The target was a thioredoxin domain-containing protein from Pseudomonadota, a member of a fold family best known for thiol-disulfide chemistry. The binder was an antibody Fv made of two chains, VH and VL, and residues are numbered sequentially along each chain as shown.

Target sequence: MQVTPLSEFDFHPRLANNHGVSLVLFSAPGCGSCRVWLRLLEAFSSPLLQHCHVVDVQTATAVAREYDVFHLPSLFLFVNGKFHAPLHAEATPALLADAIREALAQPAHEEP

Starting design: VH: EVQLQQSGPVLVKPGASVKISCKASGYTFTRHSMHWVRQSNGKSLEWIGRIDTLFGIVSYKHNFKDKASLTVDKSSSTAYMELHSLTSEDSAVYYCARGWLDYWGQGTTLTVSS VL: QAVVTQESALTTSPGETVTLTCRSSTGAVATSFFYNWVQEKPDHLFTGLIAGRKDRLPGVPARFSGSLIGDKAALTITGAQTEDEAIYFCALKYDDEIVFGGGTKLTVL

Predicted structure:
């Protein structure tokens, strides 16, 4: 999929206009496992996932704080612009697809 | 407004265990982790550990692994730290702090005295 | 284990600009995304000030700013006030652990 960067300025407006399921990867320069995930997402395709984004936590720190990003990489799902769930998966297409399916089968963790 | 309200001061004898609470309000409890920190001698800060409040996953500083046990109760938006086998060296002020250290509890003074 | 070093004490006057620094024994602070400034006022009153390079937390006065100077994190108070007399800690993430600096006691005379 195309992985579109989000800055601290367009994070909320862009996600609010995304219809369907968005996956957001929190990343930083020098994070080797983040690079592995970014390559996986660039090659990934699933009917369950319509949008894919990456956020640099060093420049978008306020967003990282809002979502309690402590570990890198961190992966979050949004459904129709609203926070749905964090994802925990190993970096393979099959395990990512399973994690997305399982997360979508559950209600959103919290409404704002 | 974000608030972290800790349980009151504790005086115990060596060998005891205590459980300190940290009740969170003003935000969605499961969206932010909780850290525990102690301050000894009125100056130095030591990080004890962090708990992921959604999944209950805990990371401890190595020297606190057998001293502290971190838990949460999602239904009451409360984090807990249990301290075991207390000695006078554990006398300190203990704090909870939200994930990015942005909001802190008021502190809980623990005195371990024979 | 990483050692985080801060000035032990600094003295300034009302209206002056003062800069506190935070250095890691493991290298440049900028290699971490998690380096934060926290203020301790009397009676154990802890509040967050700056997250990362320059993210000023809600309610923090604009005179507080964060930056990088070489390998160090820096906290600058532009136009110090008497209520800024406090202890200032930096906190760095190293692996999955938080390491605090020793704290800088700022005196405003």
């Amino acid at each position: 999929m195309q992985v579109t960067p989000l800055s601290e300025f367009d994070f909320h407006p862009r996600l609010a206009n995304n219809h369907g399921v968005s996956l957001v990867l929190f990343s930083a320069p020098g994070c080797g496992s983040c690079r592995v995930w970014l390559r996986l997402l660039e090659a990934f395709s699933s009917p369950l996932l319509q949008h894919c984004h990456v956020v640099d936590v060093q420049t978008a720190t306020a967003v990282a704080r809002e979502y309690d990003v402590f570990h890198l990489p961190s992966l979050f799902l949004f459904v129709n612009g609203k926070f749905h769930a964090p994802l925990h998966a190993e970096a393979t297409p099959a395990l990512l697809a399973d994690a997305i399916r399982e997360a979508l089968a559950q209600p959103a963790h919290e409404e704002p | 407004e974000v608030q972290l309200q800790q349980s009151g001061p504790v005086l115990v004898k060596p060998g005891a265990s205590v459980k300190i609470s940290c009740k969170a309000s003003g935000y969605t409890f499961t969206r932010h982790s909780m850290h525990w920190v102690r301050q000894s001698n009125g100056k130095s800060l030591e990080w004890i550990g962090r708990i992921d409040t959604l999944f209950g996953i805990v990371s401890y500083k190595h020297n606190f692994k057998d001293k502290a046990s971190l838990t949460v109760d999602k239904s009451s938006s409360t984090a807990y730290m249990e301290l075991h086998s207390l000695t006078s060296e554990d006398s300190a002020v203990y704090y909870c702090a939200r994930g990015w250290l942005d909001y802190w509890g008021q502190g809980t003074t623990l005195t371990v005295s024979s | 284990q990483a050692v985080v070093t801060q000035e032990s004490a600094l003295t300034t006057s009302p209206g002056e600009t003062v800069t506190l620094t935070c250095r890691s024994s493991t290298g440049a602070v900028a290699t971490s995304f998690f380096y934060n400034w926290v203020q301790e006022k009397p009676d154990h009153l802890f509040t967050g000030l700056i997250a990362g390079r320059k993210d000023r937390l809600p309610g923090v006065p604009a005179r507080f700013s964060g930056s990088l100077i070489g390998d160090k994190a820096a906290l600058t108070i532009t136009g110090a006030q008497t209520e800024d007399e406090a202890i200032y800690f930096c906190a760095l993430k190293y692996d999955d652990e938080i390491v605090f600096g020793g704290g800088t006691k700022l005196t405003v005379l």

The starting design sat over a helix (Thr61 to Tyr67), the loop that follows it (Asp68 to Leu72) and the acidic C-terminal tail of the target. VH Trp100 lay at the centre, packed against Thr61, Ala64, Arg65, Asp68 and Val69, with its side chain hydrogen-bonded to the backbone of Val69. VH Arg50 formed a salt bridge with target Asp68, while VH Asp102 and VL Asp55 each paired with target Arg65. VL Phe33 and Phe34 covered the greasy surface around Phe70, and VH Leu54 and Phe55 rested near Pro86. VH Arg31 reached Phe83 and Glu110.

All structures and effects described here were computed with a structure prediction model, and real binding may differ. Each step was compared with the current lead, meaning the best design up to that point.

## Step 1: VH S33D, VL A30N/D55E

The first edits were S33D in VH and A30N/D55E in VL. VH Ser33 had hydrogen-bonded to target Asp68 through both its backbone and its side chain. VL Ala30 made a backbone hydrogen bond to Gln58, and VL Asp55 packed on Thr61 and Ala62 and held a salt bridge with Arg65.

Computed binding went down sharply, and the starting design remained the current lead. The model no longer placed the binder with confidence, so no new contacts can be read. One likely contributor is charge, since the edit at VH position 33 set a second acid beside target Asp68.

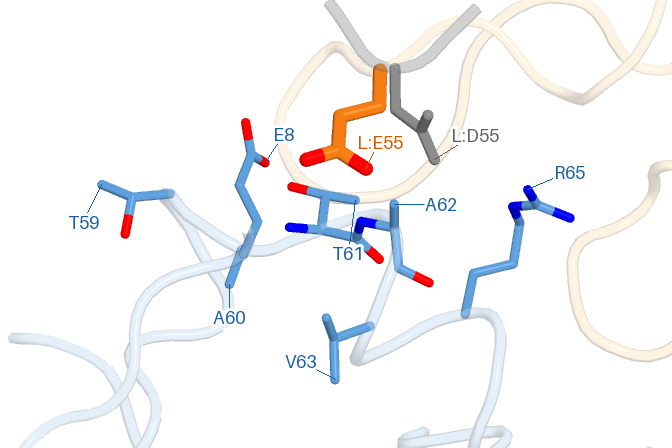
VL D55E near target Thr61, Ala62 and Arg65, with the old side chain in gray, the new one in orange and the target's residues in blue, the variant laid onto the earlier pose. Dashes in these pictures mark polar contacts in a single prediction; the text goes by what most predictions agree on, which may be fewer bonds.

## Step 2: VH S33T, VL F33N/L57F

This step combined S33T in VH with F33N/L57F in VL. VH Ser33 still made its paired hydrogen bonds to Asp68. VL Phe33 packed on Val57, Val69, Phe70 and Leu72, and VL Leu57 packed on Arg65.

The combination was predicted to weaken binding by a large margin, and it was not carried forward. The placement was again too uncertain to show what the new residues touched. The F33N edit probably mattered, because asparagine is polar and smaller than the phenylalanine that had covered a greasy patch, but the three edits were not separated.

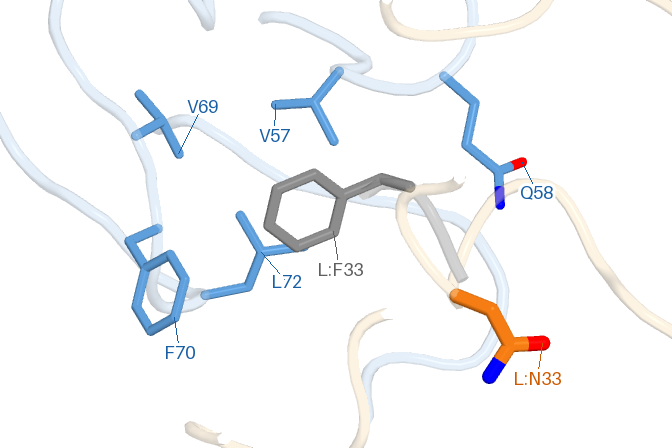
VL F33N near target Val57, Val69, Phe70 and Leu72, the variant laid onto the earlier pose.

## Step 3: VL R53K/I98V

Both edits fell in VL. Arg53 had no steady contact with the target, while Ile98 packed on target Phe70.

Computed binding went up, and the pair became the current lead. Val98 still packed on Phe70, and Lys53 had no steady contact, as before. Elsewhere, VH Arg31 gained packing on Pro112 and VH Arg50 lost a hydrogen bond to His71. These small shifts do not clearly account for the gain, and nothing shows which edit was responsible.

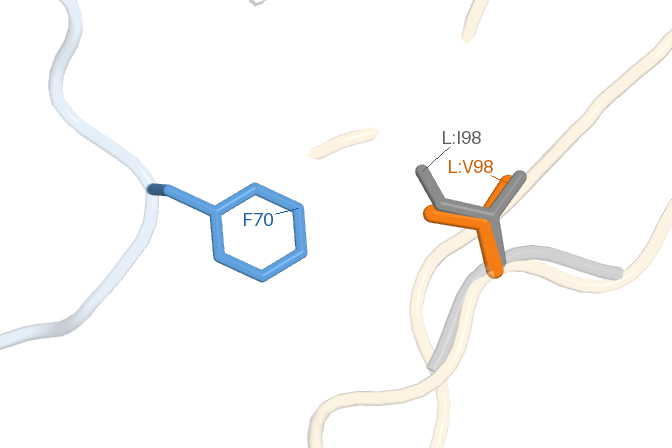
VL I98V beside target Phe70.

## Step 4: VH W100Y, VL F34V

VH W100Y was tried together with VL F34V. In the current lead, Trp100 packed on Thr61, Ala64, Arg65 and Val69 and hydrogen-bonded to the backbone of Val69. VL Phe34 packed on Phe70.

These edits were expected to hurt, and badly, so the current lead stood. The model offered no dependable pose. Both edits removed aromatic bulk, with a smaller ring at one position and none at the other, and lost packing is the likeliest reason.

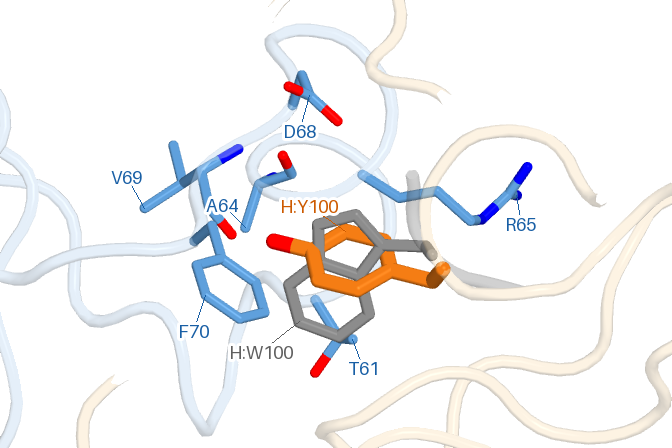
VH W100Y near target Thr61, Ala64, Arg65, Asp68 and Val69, the variant laid onto the earlier pose.

## Step 5: VH L54F/D102E, VL K93R

Three edits were made at once: L54F and D102E in VH, and K93R in VL. Leu54 packed on Pro86 and His109, and Asp102 held a salt bridge with Arg65. VL Lys93 packed on Phe70 and hydrogen-bonded to its backbone.

Computed binding dropped a long way, and the edits were discarded. Charge was kept at positions 102 and 93, and position 54 stayed greasy, so a change in chemical character does not explain the result. All three new side chains were larger, which suggests there was little spare room, but the interface was not modelled with enough certainty to confirm this.

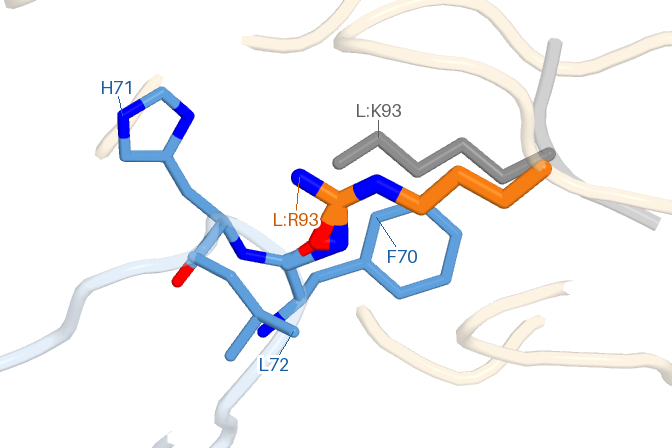
VL K93R near target Phe70, His71 and Leu72.

## Step 6: VH R31Y, VL F33L/F34L

VH R31Y was joined by F33L/F34L in VL. Arg31 packed on Phe83 and Pro112. VL Phe33 packed on Val57, Val69, Phe70, His71 and Leu72, with Phe34 next to it on Phe70.

The trio was predicted to weaken binding greatly, leaving the current lead unchanged. No trustworthy contacts emerged for the new residues. Leucine is greasy but lacks an aromatic ring, so the loss of two rings around Phe70 may have contributed, as may the loss of a positive charge near the acidic tail.

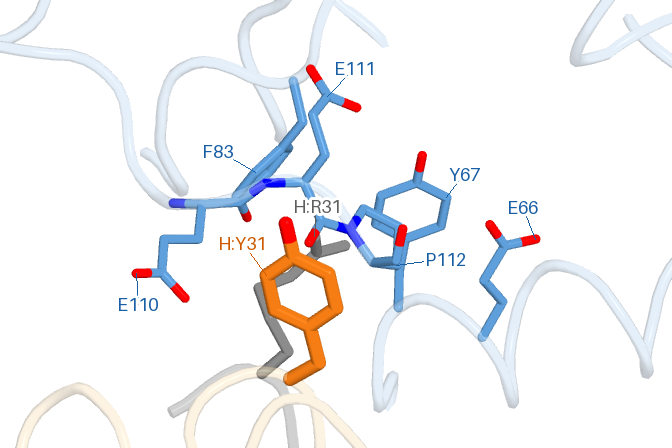
VH R31Y near target Phe83, Glu110, Glu111 and Pro112, the variant laid onto the earlier pose.

## Step 7: VH R31Y, VL S32E

VH R31Y appeared again, this time with VL S32E. Arg31 had the same contacts with Phe83 and Pro112, and VL Ser32 had no steady contact with the target.

Computed binding again fell steeply, and neither edit was kept. The binder's position could not be settled. With both VL phenylalanines intact, their loss could not be the cause here. The missing positive charge at VH position 31 remains a plausible reason, although S32E also added a negative one.

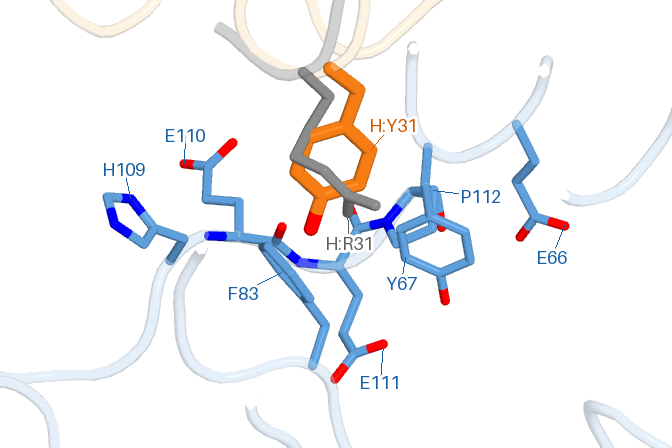
VH R31Y near target Phe83, His109, Glu110, Glu111 and Pro112, the variant laid onto the earlier pose.

## Step 8: VH R31T/F55S, VL S32T

Here R31T/F55S in VH accompanied S32T in VL. Arg31 packed on Phe83 and Pro112, Phe55 packed on Pro86 and His88, and VL Ser32 touched nothing steadily.

The edits were expected to hurt severely, and the current lead was retained. The model could not fix a pose. Two sizeable side chains had been replaced by small polar ones, so lost packing at the edge of the VH footprint is a reasonable inference.

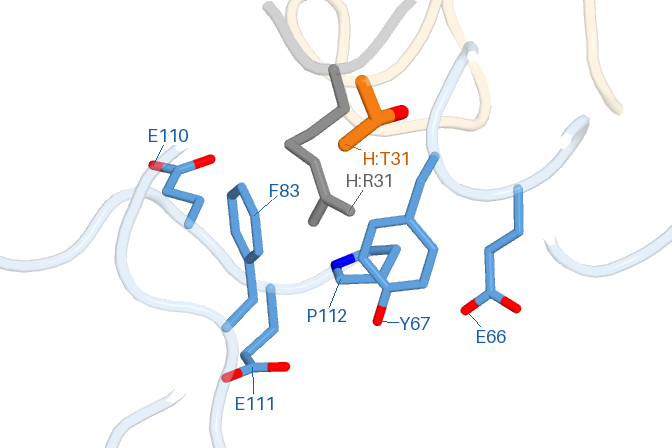
VH R31T near target Phe83, Glu110, Glu111 and Pro112, the variant laid onto the earlier pose.

## Step 9: VH R31K, VL V98I

VH R31K was paired with VL V98I, which restored the isoleucine of the starting design. Arg31 packed on Phe83 and Pro112, and Val98 packed on Phe70.

Computed binding went down, though less drastically than in the other steps that had edited Arg31. The edits were dropped. This time the pose was readable: Lys31 made only light contact with Glu66, Tyr67, Asp68 and Phe83, Ile98 still packed on Phe70, and VL Phe33 lost its packing on Val69. Lysine kept the positive charge, so charge alone was probably not enough at position 31, but the part played by V98I is unknown.

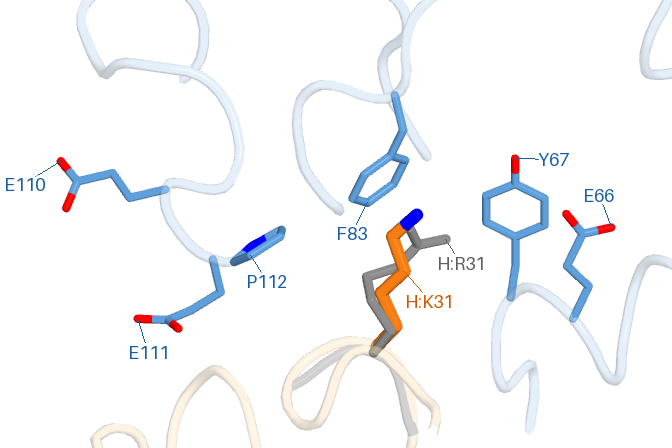
VH R31K near target Glu66, Tyr67, Phe83, Glu110 and Pro112.

## Step 10: VH T28F, VL A51L

The edits were T28F in VH and A51L in VL. Thr28 packed on Glu110, and its side chain hydrogen-bonded to the backbone of Glu111. VL Ala51 lay lightly against Thr61 and Arg65.

The pair was predicted to weaken binding by a wide margin and was not adopted. The modelled interface lost its certainty. Phenylalanine cannot form the side-chain hydrogen bond that threonine made, and it puts a greasy ring beside an acidic tail, which may explain part of the loss.

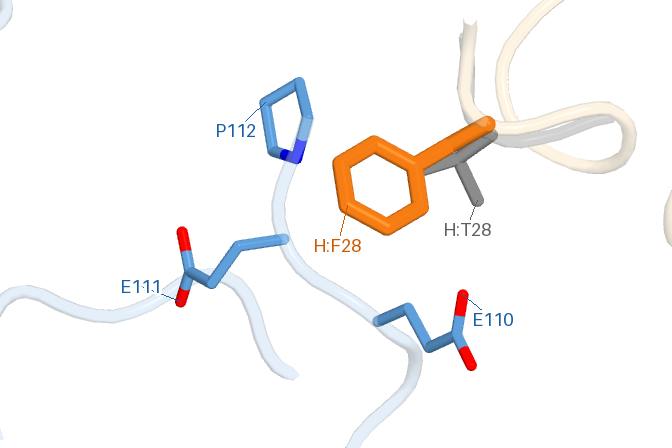
VH T28F near target Glu110, Glu111 and Pro112, the variant laid onto the earlier pose.

## Step 11: VL S32I/L57I

Both edits were in VL. Ser32 had no steady contact, and Leu57 packed on Arg65.

Computed binding went down, and the current lead held. Ile32 grazed Gln58, while Ile57 kept only a light touch on Arg65. VL Asp55 exchanged its salt bridge with Arg65 for a hydrogen bond to Thr61, VH Trp100 lost its packing on Thr61, and VL Lys54 gained a salt bridge with Glu8. The likeliest reason is the weaker hold on Arg65, which the new salt bridge did not appear to offset.

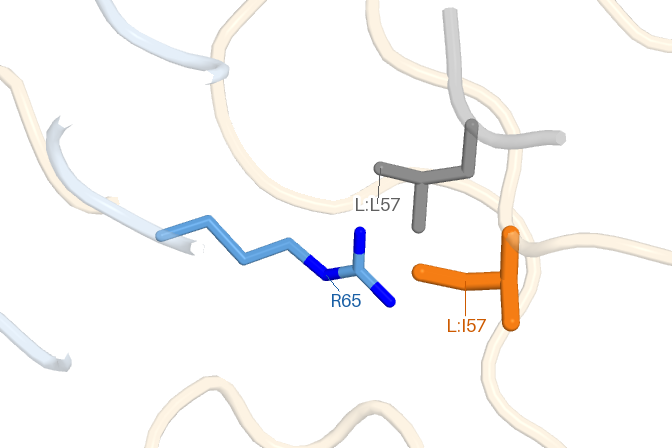
VL L57I beside target Arg65.

## Step 12: VL A30D/P58S

VL A30D was combined with VL P58S. Ala30 made a backbone hydrogen bond to Gln58, and Pro58 lay lightly against Arg65.

The result was a large predicted loss, and both edits were set aside. No reliable arrangement was returned. The contacts do not explain the size of the drop, because the bond at position 30 came from the backbone and Pro58 contributed little.

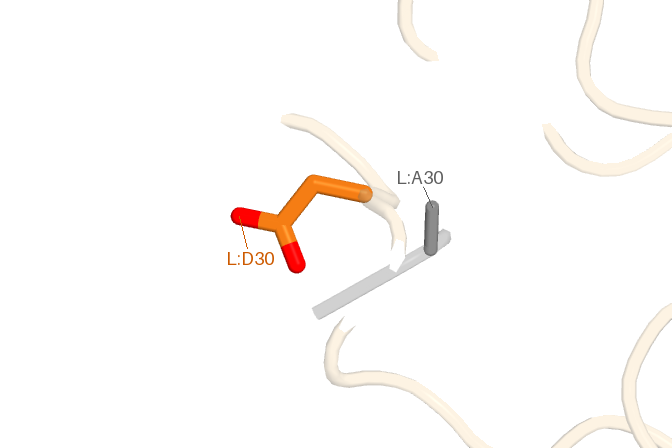
VL A30D, with no target residue close enough to be drawn, the variant laid onto the earlier pose.

## Step 13: VH H32Y/F55S, VL K93I

H32Y/F55S in VH joined K93I in VL. His32 packed on Glu66, and Phe55 packed on Pro86 and His88. VL Lys93 packed on Phe70 and hydrogen-bonded to its backbone.

This set was expected to hurt a great deal, so the current lead was kept. The new contacts could not be resolved. Isoleucine has no side-chain group to replace the hydrogen bond from Lys93, and serine gives up the ring of Phe55, so either loss could have contributed.

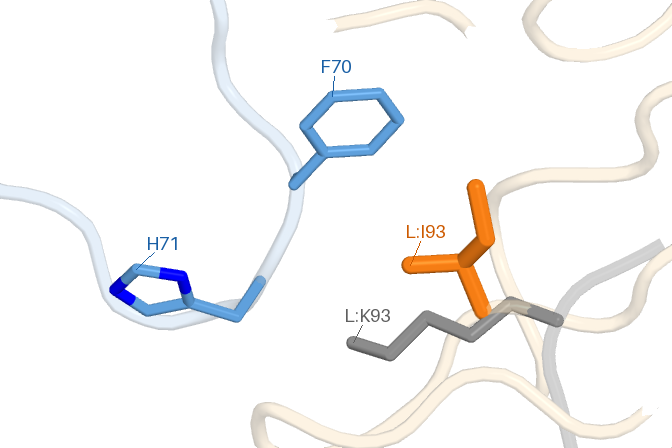
VL K93I near target Phe70 and His71.

## Step 14: VH H32K/S33D, VL S32N

The edits were H32K/S33D in VH and S32N in VL. His32 packed on Glu66, Ser33 hydrogen-bonded to Asp68 through backbone and side chain, and VL Ser32 had no steady contact.

Computed binding fell heavily, and nothing was carried forward. The model gave no firm placement. As in step 1, VH S33D brought an acid up to target Asp68, and like-charge repulsion is a consistent explanation, though not an isolated one.

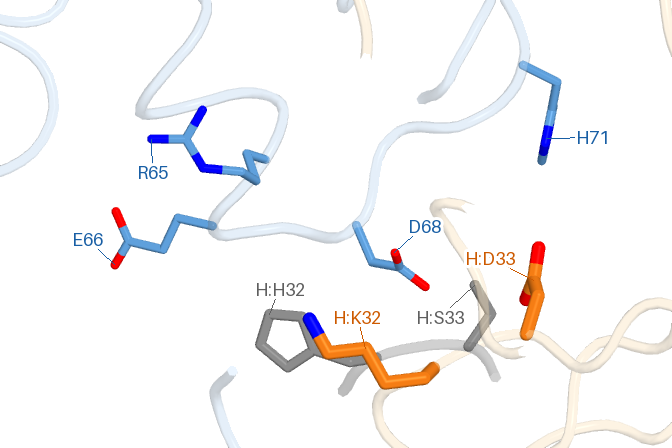
VH S33D and H32K near target Arg65, Glu66, Asp68 and His71.

## Step 15: VH H32R/S33G/G56D

All three edits were in VH. His32 packed on Glu66, Ser33 made its two kinds of hydrogen bond to Asp68, and Gly56 had no steady contact.

The set was predicted to strengthen binding and became the current lead. Arg32 now packed on Asp68. Gly33 kept the backbone hydrogen bond to Asp68 but lost the one from the side chain, and Asp56 still touched nothing steadily. VH Phe55 gained packing on Leu87, while VH Trp100 lost its contact with Thr61. Placing a positive charge beside Asp68 probably helped, but the edits were not tested separately.

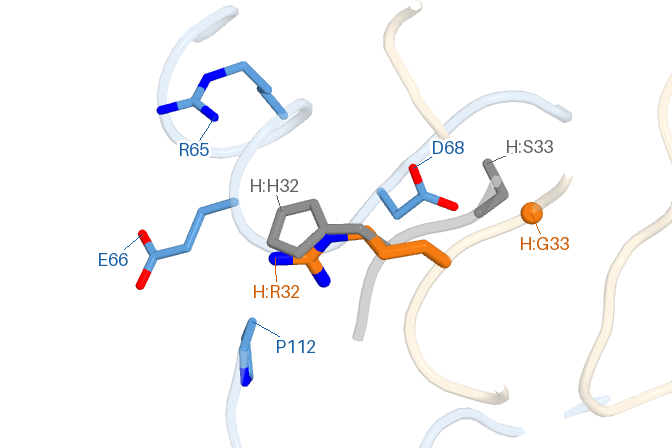
VH H32R and S33G near target Arg65, Glu66, Asp68 and Pro112.

## Step 16: VH G33R, VL A51Y

VH G33R was tried with VL A51Y. Gly33 made a backbone hydrogen bond to Asp68, and VL Ala51 packed on Arg65.

Computed binding went down by a large amount, and the current lead was unchanged. The binder also settled in a different pose. Arg33 formed a salt bridge with Glu110 and hydrogen bonds with Glu110 and Glu111, while Tyr51 only brushed Glu111 and Pro112. The acidic tail probably attracted the new arginine, and those contacts did not make up for the original arrangement.

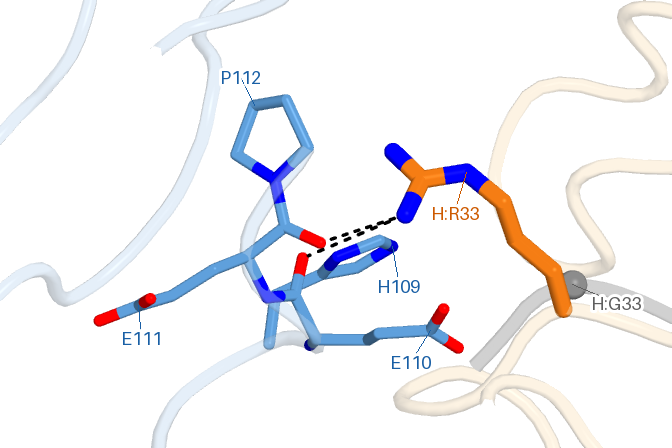
VH G33R near target His109, Glu110, Glu111 and Pro112, the old binder laid onto the new pose.

## Step 17: VH W100D, VL F33W

The edits were W100D in VH and F33W in VL. Trp100 packed on Ala64, Arg65 and Asp68 and hydrogen-bonded to the backbone of Val69. VL Phe33 packed on Val57, Gln58, Val69, Phe70 and Leu72.

The pair was predicted to weaken binding, and the current lead was kept. Asp100 formed a salt bridge with Arg65 but sat close to Asp68, which has the same charge. Trp33 kept Val57, Phe70 and Leu72 but lost Gln58 and Val69. VL Gly52 gained a backbone hydrogen bond to Thr61, and VL Lys54 a salt bridge with Glu8. The loss of tryptophan's broad packing, with repulsion from Asp68, is the likeliest reason.

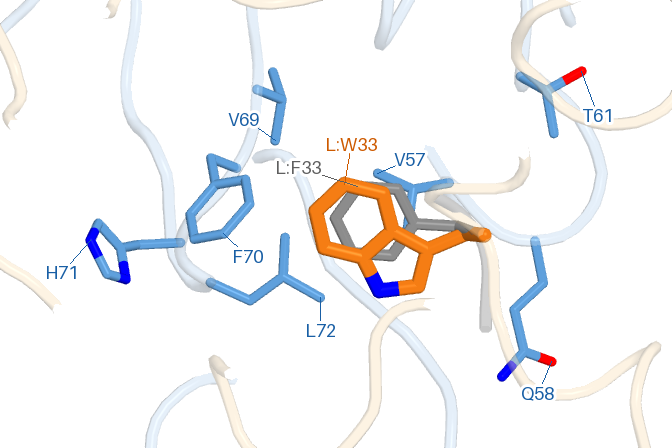
VL F33W near target Val57, Gln58, Val69, Phe70 and Leu72.

## The final design

The best design overall was the lead from step 15. It carried VL R53K/I98V and VH H32R/S33G/G56D, and it was predicted to bind better than the starting design.

Final design: VH: EVQLQQSGPVLVKPGASVKISCKASGYTFTRRGMHWVRQSNGKSLEWIGRIDTLFDIVSYKHNFKDKASLTVDKSSSTAYMELHSLTSEDSAVYYCARGWLDYWGQGTTLTVSS VL: QAVVTQESALTTSPGETVTLTCRSSTGAVATSFFYNWVQEKPDHLFTGLIAGKKDRLPGVPARFSGSLIGDKAALTITGAQTEDEAIYFCALKYDDEVVFGGGTKLTVL

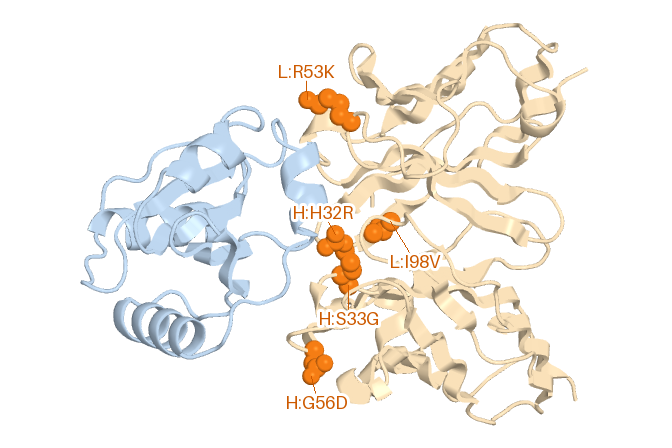
The whole final complex, with the target in pale blue, the binder in pale orange and the side chains that differ from the start as orange spheres.

## What this target wants from a binder

The predictions favored an aromatic core. VH position 100 called for tryptophan, since tyrosine and aspartate both appeared in losing combinations. VL positions 33 and 34 favored phenylalanine around target Phe70: asparagine, leucine and tryptophan fared worse at 33, as did valine and leucine at 34, always alongside other edits. VH Phe55, on Pro86 and His88, was replaced by serine in two losing steps.

Charge had to match its surroundings. Target Asp68 was met by VH Arg50, which was never edited, and in the final design by Arg32 as well. Aspartate at VH position 33 was in both steps that placed an acid there, and both lost badly. Glycine was accepted in a winning combination, whereas arginine accompanied a shifted pose. Target Arg65 favored an acid at VL position 55, where even glutamate was part of a losing set.

VH position 31 favored arginine near Phe83 and the acidic tail. Tyrosine and threonine came with large losses and lysine with a smaller one. VL position 93 favored lysine, which both packed on Phe70 and bonded to its backbone, over arginine or isoleucine.

Some positions taught less. Valine at VL position 98 arrived with a gain, but its own effect was never isolated. VL position 32 made no steady contact in any lead, and its edits always had company. The predictions therefore favor keeping the aromatic core and the charge pairs, avoiding acids beside Asp68, and testing edits singly wherever credit is still shared.